# Reshaping a minibinder for a Eubacteriales acetyltransferase

The target is an acetyltransferase from Eubacteriales.

Target sequence: MEKDTRTEFEKMEAGEMFWNSDAKIGELKKHARRLADRFNATTEDEDQLRLSLLKELFGDCDDDIFIKPPFHCDYGFHIHVGKNFFANFQCVMLDAAPITIGDNCLMGPQTCLYTVSHPMDSKTRIANYVSGQPITIGDNVWFGGNCIVLPGVNIGNNVVVGAGSVVTKDIPDNAVVVGNPARIIRYTT

Starting binder: SYRMSDEQYDNFKKMFLKLLEDFLKDYPNAEDFSDPDDPDNEDYREELAILKEMEEFFKEFEKER

Predicted starting complex, target first:
Amino acid sequence: MEKDTRTEFEKMEAGEMFWNSDAKIGELKKHARRLADRFNATTEDEDQLRLSLLKELFGDCDDDIFIKPPFHCDYGFHIHVGKNFFANFQCVMLDAAPITIGDNCLMGPQTCLYTVSHPMDSKTRIANYVSGQPITIGDNVWFGGNCIVLPGVNIGNNVVVGAGSVVTKDIPDNAVVVGNPARIIRYTT
Amino acid sequence: SYRMSDEQYDNFKKMFLKLLEDFLKDYPNAEDFSDPDDPDNEDYREELAILKEMEEFFKEFEKER
Repeated sequence: MEKDTRTEFEKMEAGEMFWNSDAKIGELKKHARRLADRFNATTEDEDQLRLSLLKELFGDCDDDIFIKPPFHCDYGFHIHVGKNFFANFQCVMLDAAPITIGDNCLMGPQTCLYTVSHPMDSKTRIANYVSGQPITIGDNVWFGGNCIVLPGVNIGNNVVVGAGSVVTKDIPDNAVVVGNPARIIRYTT
Repeated sequence: SYRMSDEQYDNFKKMFLKLLEDFLKDYPNAEDFSDPDDPDNEDYREELAILKEMEEFFKEFEKER
């Protein structure tokens, strides 16, 4: 039997379960935390500092990005957003796996994208093992306030997610969804 | 301060107007859907809330134009 010699970071990048207390994992999260803390301490007069911090924090974003602090994430480098990205106050992106967002996304306040989950086995969970499933979001998606998107969800283009929704399953293009669990109530076309 | 791009504004404004048009077609008389205990009115209330949220956001953006 071949012994697994991969680092915990390599396991995370492979989309596999990894030990969240690993020293390298901790360093990556601490780096992101320091950038987010600086971003979250900025004022409305500091647009250039805000942009430079987001460009350093995110894996990919455009110069037109606008986020109202506070903003929270685990790593930052797994977050990729297209042009014209807007997030209102208190948004959270737990990016243990990639979060990829297209163009023109609007995130209402307190909307959260979670790629990470703990295992159901209590021994593994107590030992601080986690896994991630990526989230993808297309173009022209509008999130209301207090939305939650669960690990592994793929959202299409031209979607509206009503405030307070918990998105547990993929959303097709052109849907309007609400509720917990979110359900389609109308189409945008 | 935030300023929505023209492309983003146009896309969401078209989306909003389409949703509003369809909403008014499906719910022409608001009093028919006002009973909070009628489960058929849940979709009415949820869609109205979405439209109101979008409208408020557009009002803020339009003040800055």

Every structure and binding outcome here is a computed prediction rather than a measurement.

## 1. D22→A, D43→S, F57→Y, F58→E

Problem: What happens to predicted binding with these four swaps?

Solution: It falls far below that of the starting design, which remains the current lead. Originally, binder D22 rests against target R186, D43 forms a salt bridge with target R183, and F57 meets the target's hydrophobic F86, L106 and W142. Binder F58 just grazes W142. The variant cannot be placed reliably, so its contacts are unknown and no single swap takes the blame.

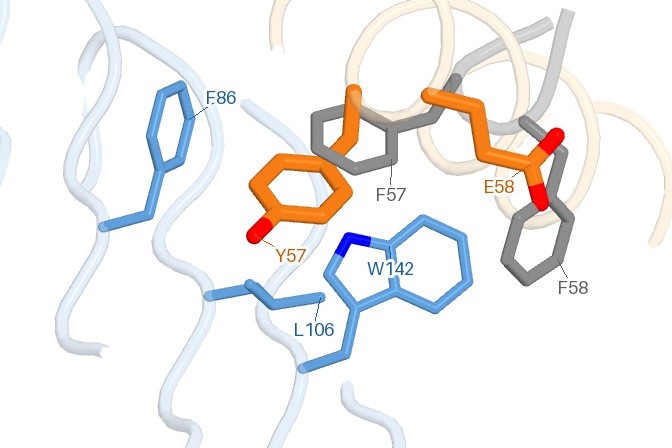
F57→Y and F58→E near target F86, L106 and W142, with old side chains gray, new ones orange and target residues blue. Throughout, dashed lines are the polar contacts of just the one model drawn; the text counts only contacts that most of the models share.

## 2. E47→D

Problem: Does E47→D leave predicted binding unchanged?

Solution: No, it drops steeply, and the swap is discarded. In the binder's third helix, E47 lies against target I185 and pairs with target R186. Aspartate keeps that salt bridge but, one carbon shorter, misses I185. Binder D22 also loses target R186, and F57 loses target F86, although E46 gains a salt bridge to target R183. Reach seems to matter here, even with the charge preserved.

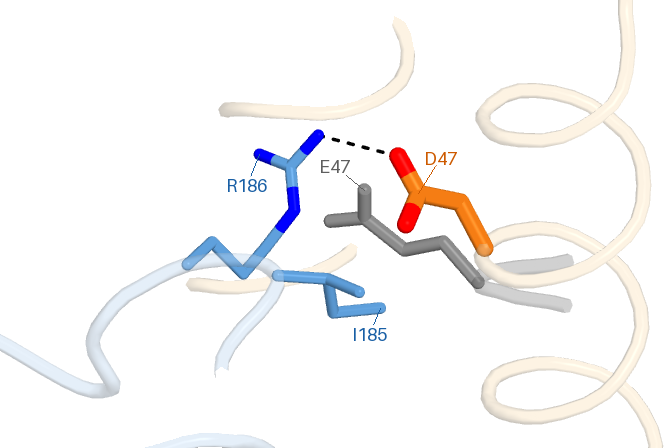
E47→D beside target I185 and R186.

## 3. Y2→R, N11→I, L17→D, D22→G

Problem: How do these swaps change predicted affinity?

Solution: They leave it about the same, so the current lead stays. Binder R2 keeps tyrosine's contact with target F66 but loses F86. I11 trades a hydrogen bond to target N140 for packing against N104 and N140. Binder position 17 has no steady contact either way, and G22 only skims target R186. New contacts from binder S5, E7 and Q8 may offset the losses.

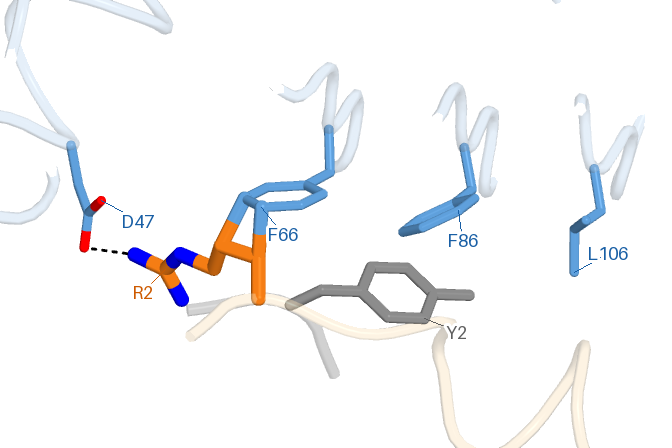
Y2→R with target D47, F66, F86 and L106.

## 4. Y2→F, Q8→M, D26→Q, M54→Y

Problem: Is this variant expected to stick better?

Solution: No, predicted binding is much worse, and it is dropped. Binder M8 keeps glutamine's neighbors but cannot make its hydrogen bonds to the backbone of target N84 and N104. Q26 replaces a salt bridge to target R186 with a hydrogen bond. F2 still meets target F66 and F86, while the bulkier Y54 reaches target V160 as well as W142. Lost polar bonds or crowding could be responsible.

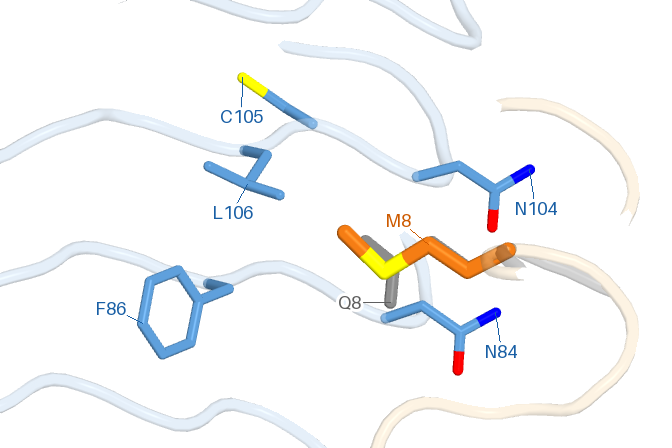
Q8→M among target N84, F86, N104, C105 and L106.

## 5. F12→E

Problem: Is F12→E predicted to improve on the current lead?

Solution: No, it is a step backward, and F12 stays. From the binder's first helix, this ring spans target N104, L106, N140, V141 and W142. Glutamate retains only L106, and binder S5 and N11 lose their hydrogen bonds to the target. A charged group is probably a poor substitute for a broad ring on this partly hydrophobic patch.

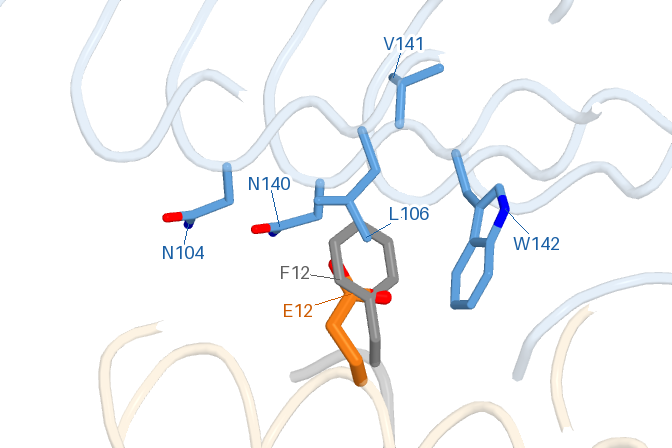
F12→E with target N104, L106, N140, V141 and W142.

## 6. N11→D, E47→D, E53→D, F57→L

Problem: Is the binder improved by these swaps?

Solution: It appears not: predicted binding worsens greatly, and none is kept. In the current lead, N11 hydrogen-bonds to target N140, E47 pairs with target R186, E53 bonds to the backbone of target G145, and F57 covers target F86, L106 and W142. The variant has no dependable bound structure. E47→D is damaging alone and may contribute here.

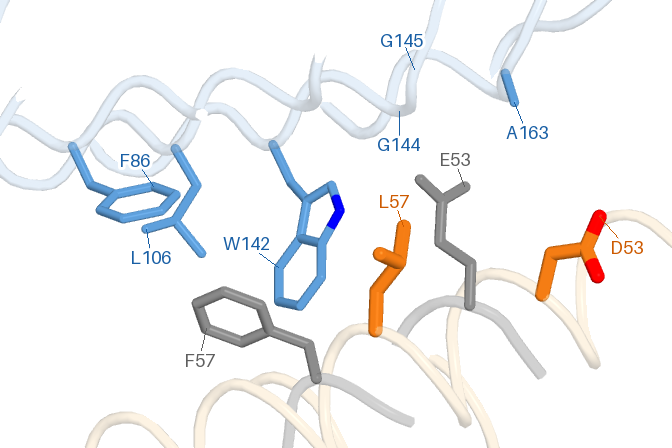
F57→L and E53→D, laid onto the earlier design's pose, near target F86, L106, W142, G144 and G145.

## 7. N11→I

Problem: What happens to predicted binding in the N11→I variant?

Solution: It goes up, and this becomes the current lead. Binder position 11, in the first helix, gives up its hydrogen bond to target N140 but still leans against that residue. The contacts alone do not explain the gain. Isoleucine may help because it suits a helix better than asparagine and is easier to bury.

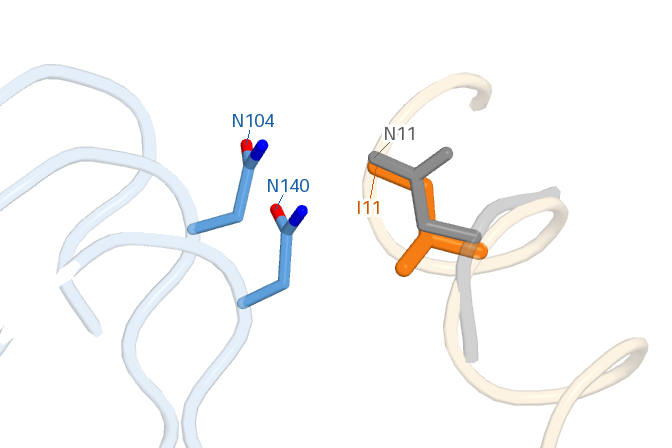
N11→I beside target N104 and N140.

## 8. S1→G, Y2→W, L19→I, E46→A

Problem: Do these swaps leave predicted binding unchanged?

Solution: No, it rises, and all four join I11 in the current lead. In the binder's opening loop, W2 keeps target F66 and F86 and adds L106, while position 1 stays peripheral. I19 retains target V176 and R186, and A46 retains target V178.

Elsewhere, binder M4 gains target W142 and K18 gains target T188, while losses include binder E53's hydrogen bond to target G145. Tryptophan's larger ring plausibly covers the hydrophobic patch better, but no swap can be credited individually.

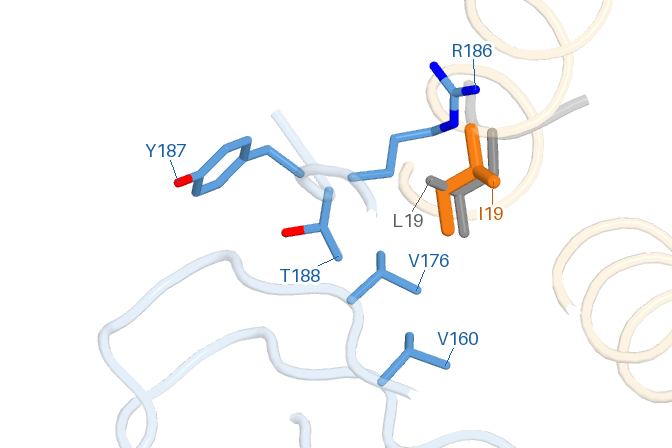
L19→I among target V160, V176, R186, Y187 and T188.

## 9. D22→G

Problem: How does D22→G change predicted affinity?

Solution: It stays about level, so D22 remains. This first-helix position hydrogen-bonds to target R186 through the binder's backbone, which glycine can do too. The side chain's packing against R186 disappears, apparently at little cost.

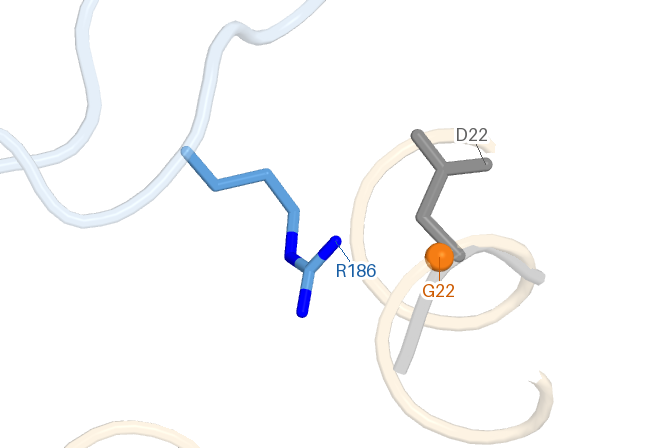
D22→G beside target R186.

## 10. I11→Q, F12→I, M15→Q, D43→E

Problem: Should these swaps make the binder stick better?

Solution: No, predicted binding is far weaker, and the current lead holds. Binder I12 keeps target L106 and W142 but loses N140 and V141. Q15 loses target N158 while gaining a hydrogen bond to the N140 backbone. Q11 still touches target N140, and E43 keeps the salt bridge to target R183 and adds I185. The new contacts seemingly cannot make up for less hydrophobic bulk on the first helix.

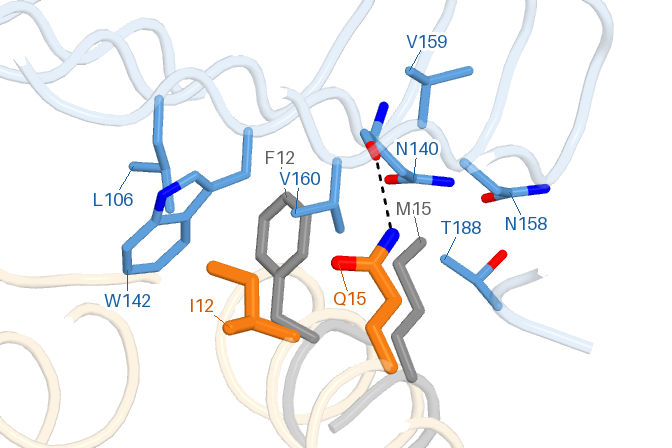
M15→Q and F12→I near target L106, N140, W142, N158 and T188.

## 11. S5→T

Problem: Is S5→T predicted to beat the current lead?

Solution: No, the two are roughly equal, and S5 stays. Either residue in this binder loop only brushes target N84, so the extra methyl group seems to have little to do. Binder E7 loses its hydrogen bond to target N104 without an evident penalty.

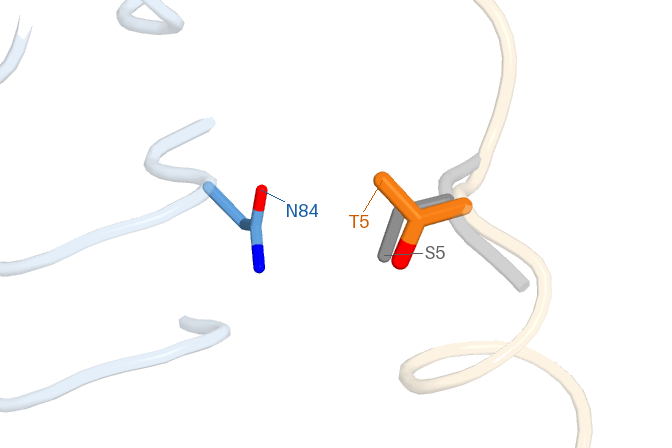
S5→T beside target N84.

## 12. E53→L

Problem: Is the binder improved by E53→L?

Solution: It appears not: predicted binding hardly moves, and the swap is left out. On the third helix, binder E53 makes only glancing contact with target W142 through G145 and A163. Leucine settles against G144, while binder M15 loses target N140. A glycine may offer too little surface to reward a hydrophobic partner.

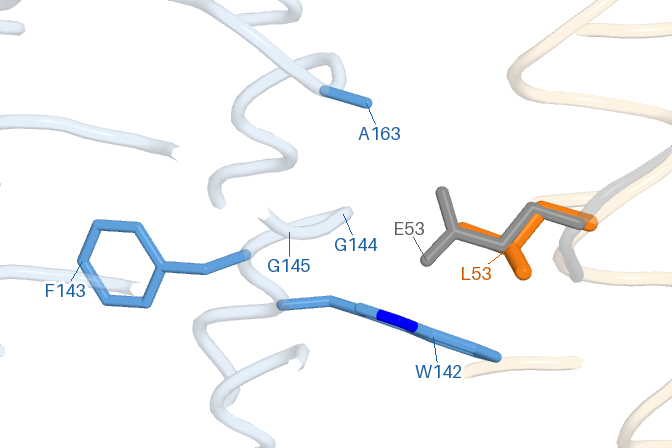
E53→L with target W142, F143, G144, G145 and A163.

## 13. F12→V

Problem: What happens to predicted binding with F12→V?

Solution: It goes down, so F12 is retained. The binder's ring contacts target L106, N140, V141 and W142, whereas valine scarcely reaches L106. Binder M4 also loses target W142, and E7 loses its salt bridge to target K83. Together with F12→E, this suggests the position needs size as well as hydrophobicity.

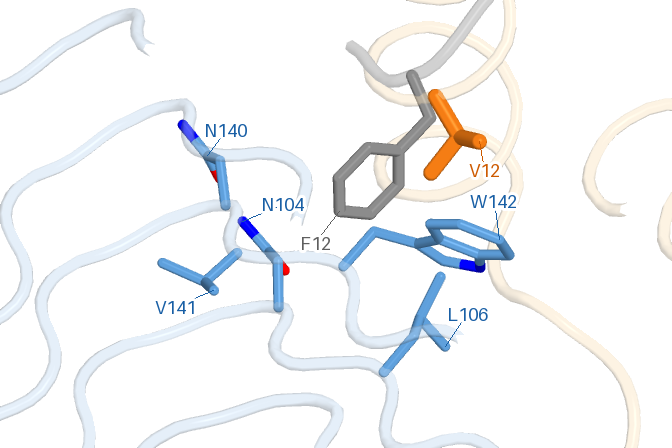
F12→V with target N104, L106, N140, V141 and W142.

## 14. S5→T, Q8→L, F12→V, K59→R

Problem: Does this combination leave predicted binding unchanged?

Solution: No, it declines, and the variant is set aside. Binder L8 touches target N104 and L106 but lacks glutamine's hydrogen bond to the N84 backbone. V12 holds only target W142, T5 remains marginal, and binder position 59 has no steady contact before or after. F12→V alone also lowers predicted binding, so it could account for this result.

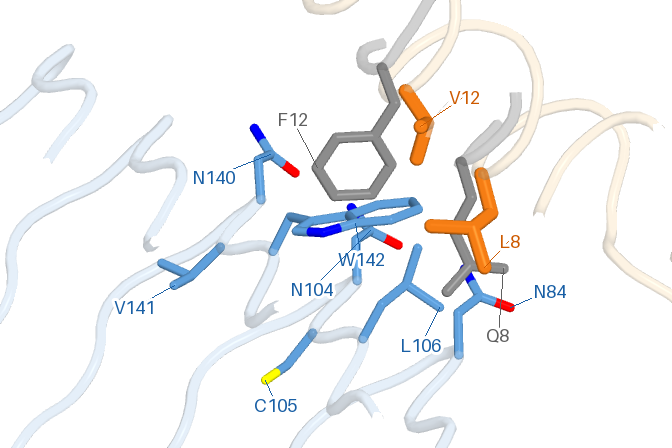
Q8→L and F12→V near target N84, N104, L106, N140 and W142.

## 15. S5→T, F12→V, K18→E, D22→G

Problem: How do these swaps change predicted affinity?

Solution: They lower it sharply, and none is adopted. Binder V12 only grazes target L106 and W142, and E18 keeps target T188 but loses T189. T5 still skims target N84, and G22 retains its backbone bond to target R186. S5→T and D22→G are each neutral alone, so the drop beyond F12→V may reflect the charge reversal at position 18 or the swaps acting together.

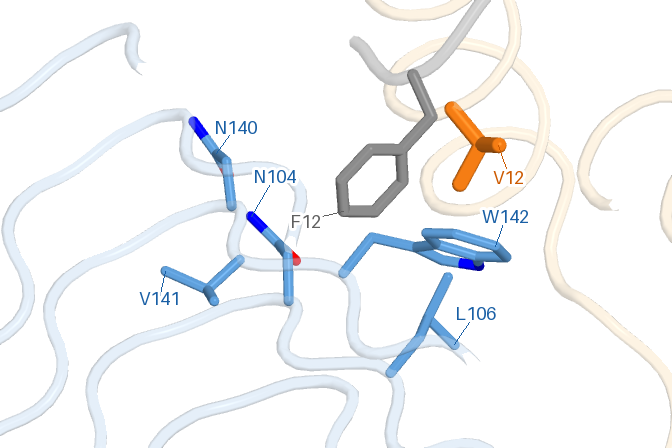
F12→V in this variant, with target N104, L106, N140, V141 and W142.

## What this target wants

The best design overall is variant 8, which carries S1→G, Y2→W, N11→I, L19→I and E46→A. It is predicted to bind better than the start, with a confidently modelled interface.

Final binder: GWRMSDEQYDIFKKMFLKILEDFLKDYPNAEDFSDPDDPDNEDYRAELAILKEMEEFFKEFEKER

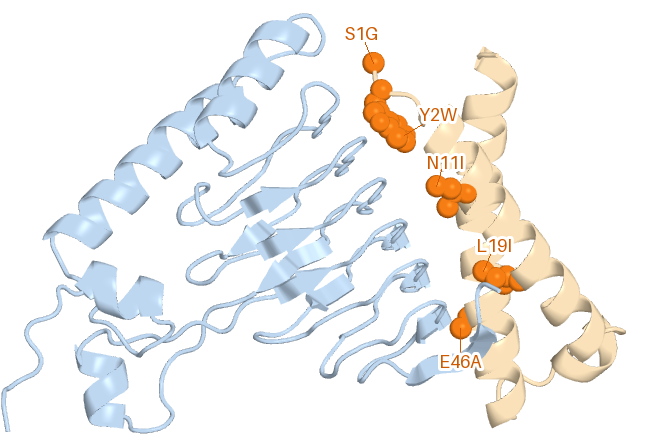
The final complex, with the target pale blue, the binder pale orange and side chains that differ from the start as orange spheres.

The predictions favor large hydrophobic side chains over target F66, F86, L106 and W142, supplied by binder W2, M4, F12, M54 and F57. The evidence is clearest for phenylalanine at position 12. Next to it, isoleucine at 11 is the only swap that helps when tried alone, while W2 is supported only as part of a group.

They also favor keeping binder D26 and E47 opposite target R186, D43 opposite target R183, and Q8 hydrogen-bonded to the target backbone at N84. Of these, only E47 is tested alone, and it appears to need glutamate's full length.

The swaps to avoid are those that shrink or charge binder position 12 or shorten position 47. Binder positions 5, 22 and 53 tolerate the single swaps tried, but offer no predicted gain from them.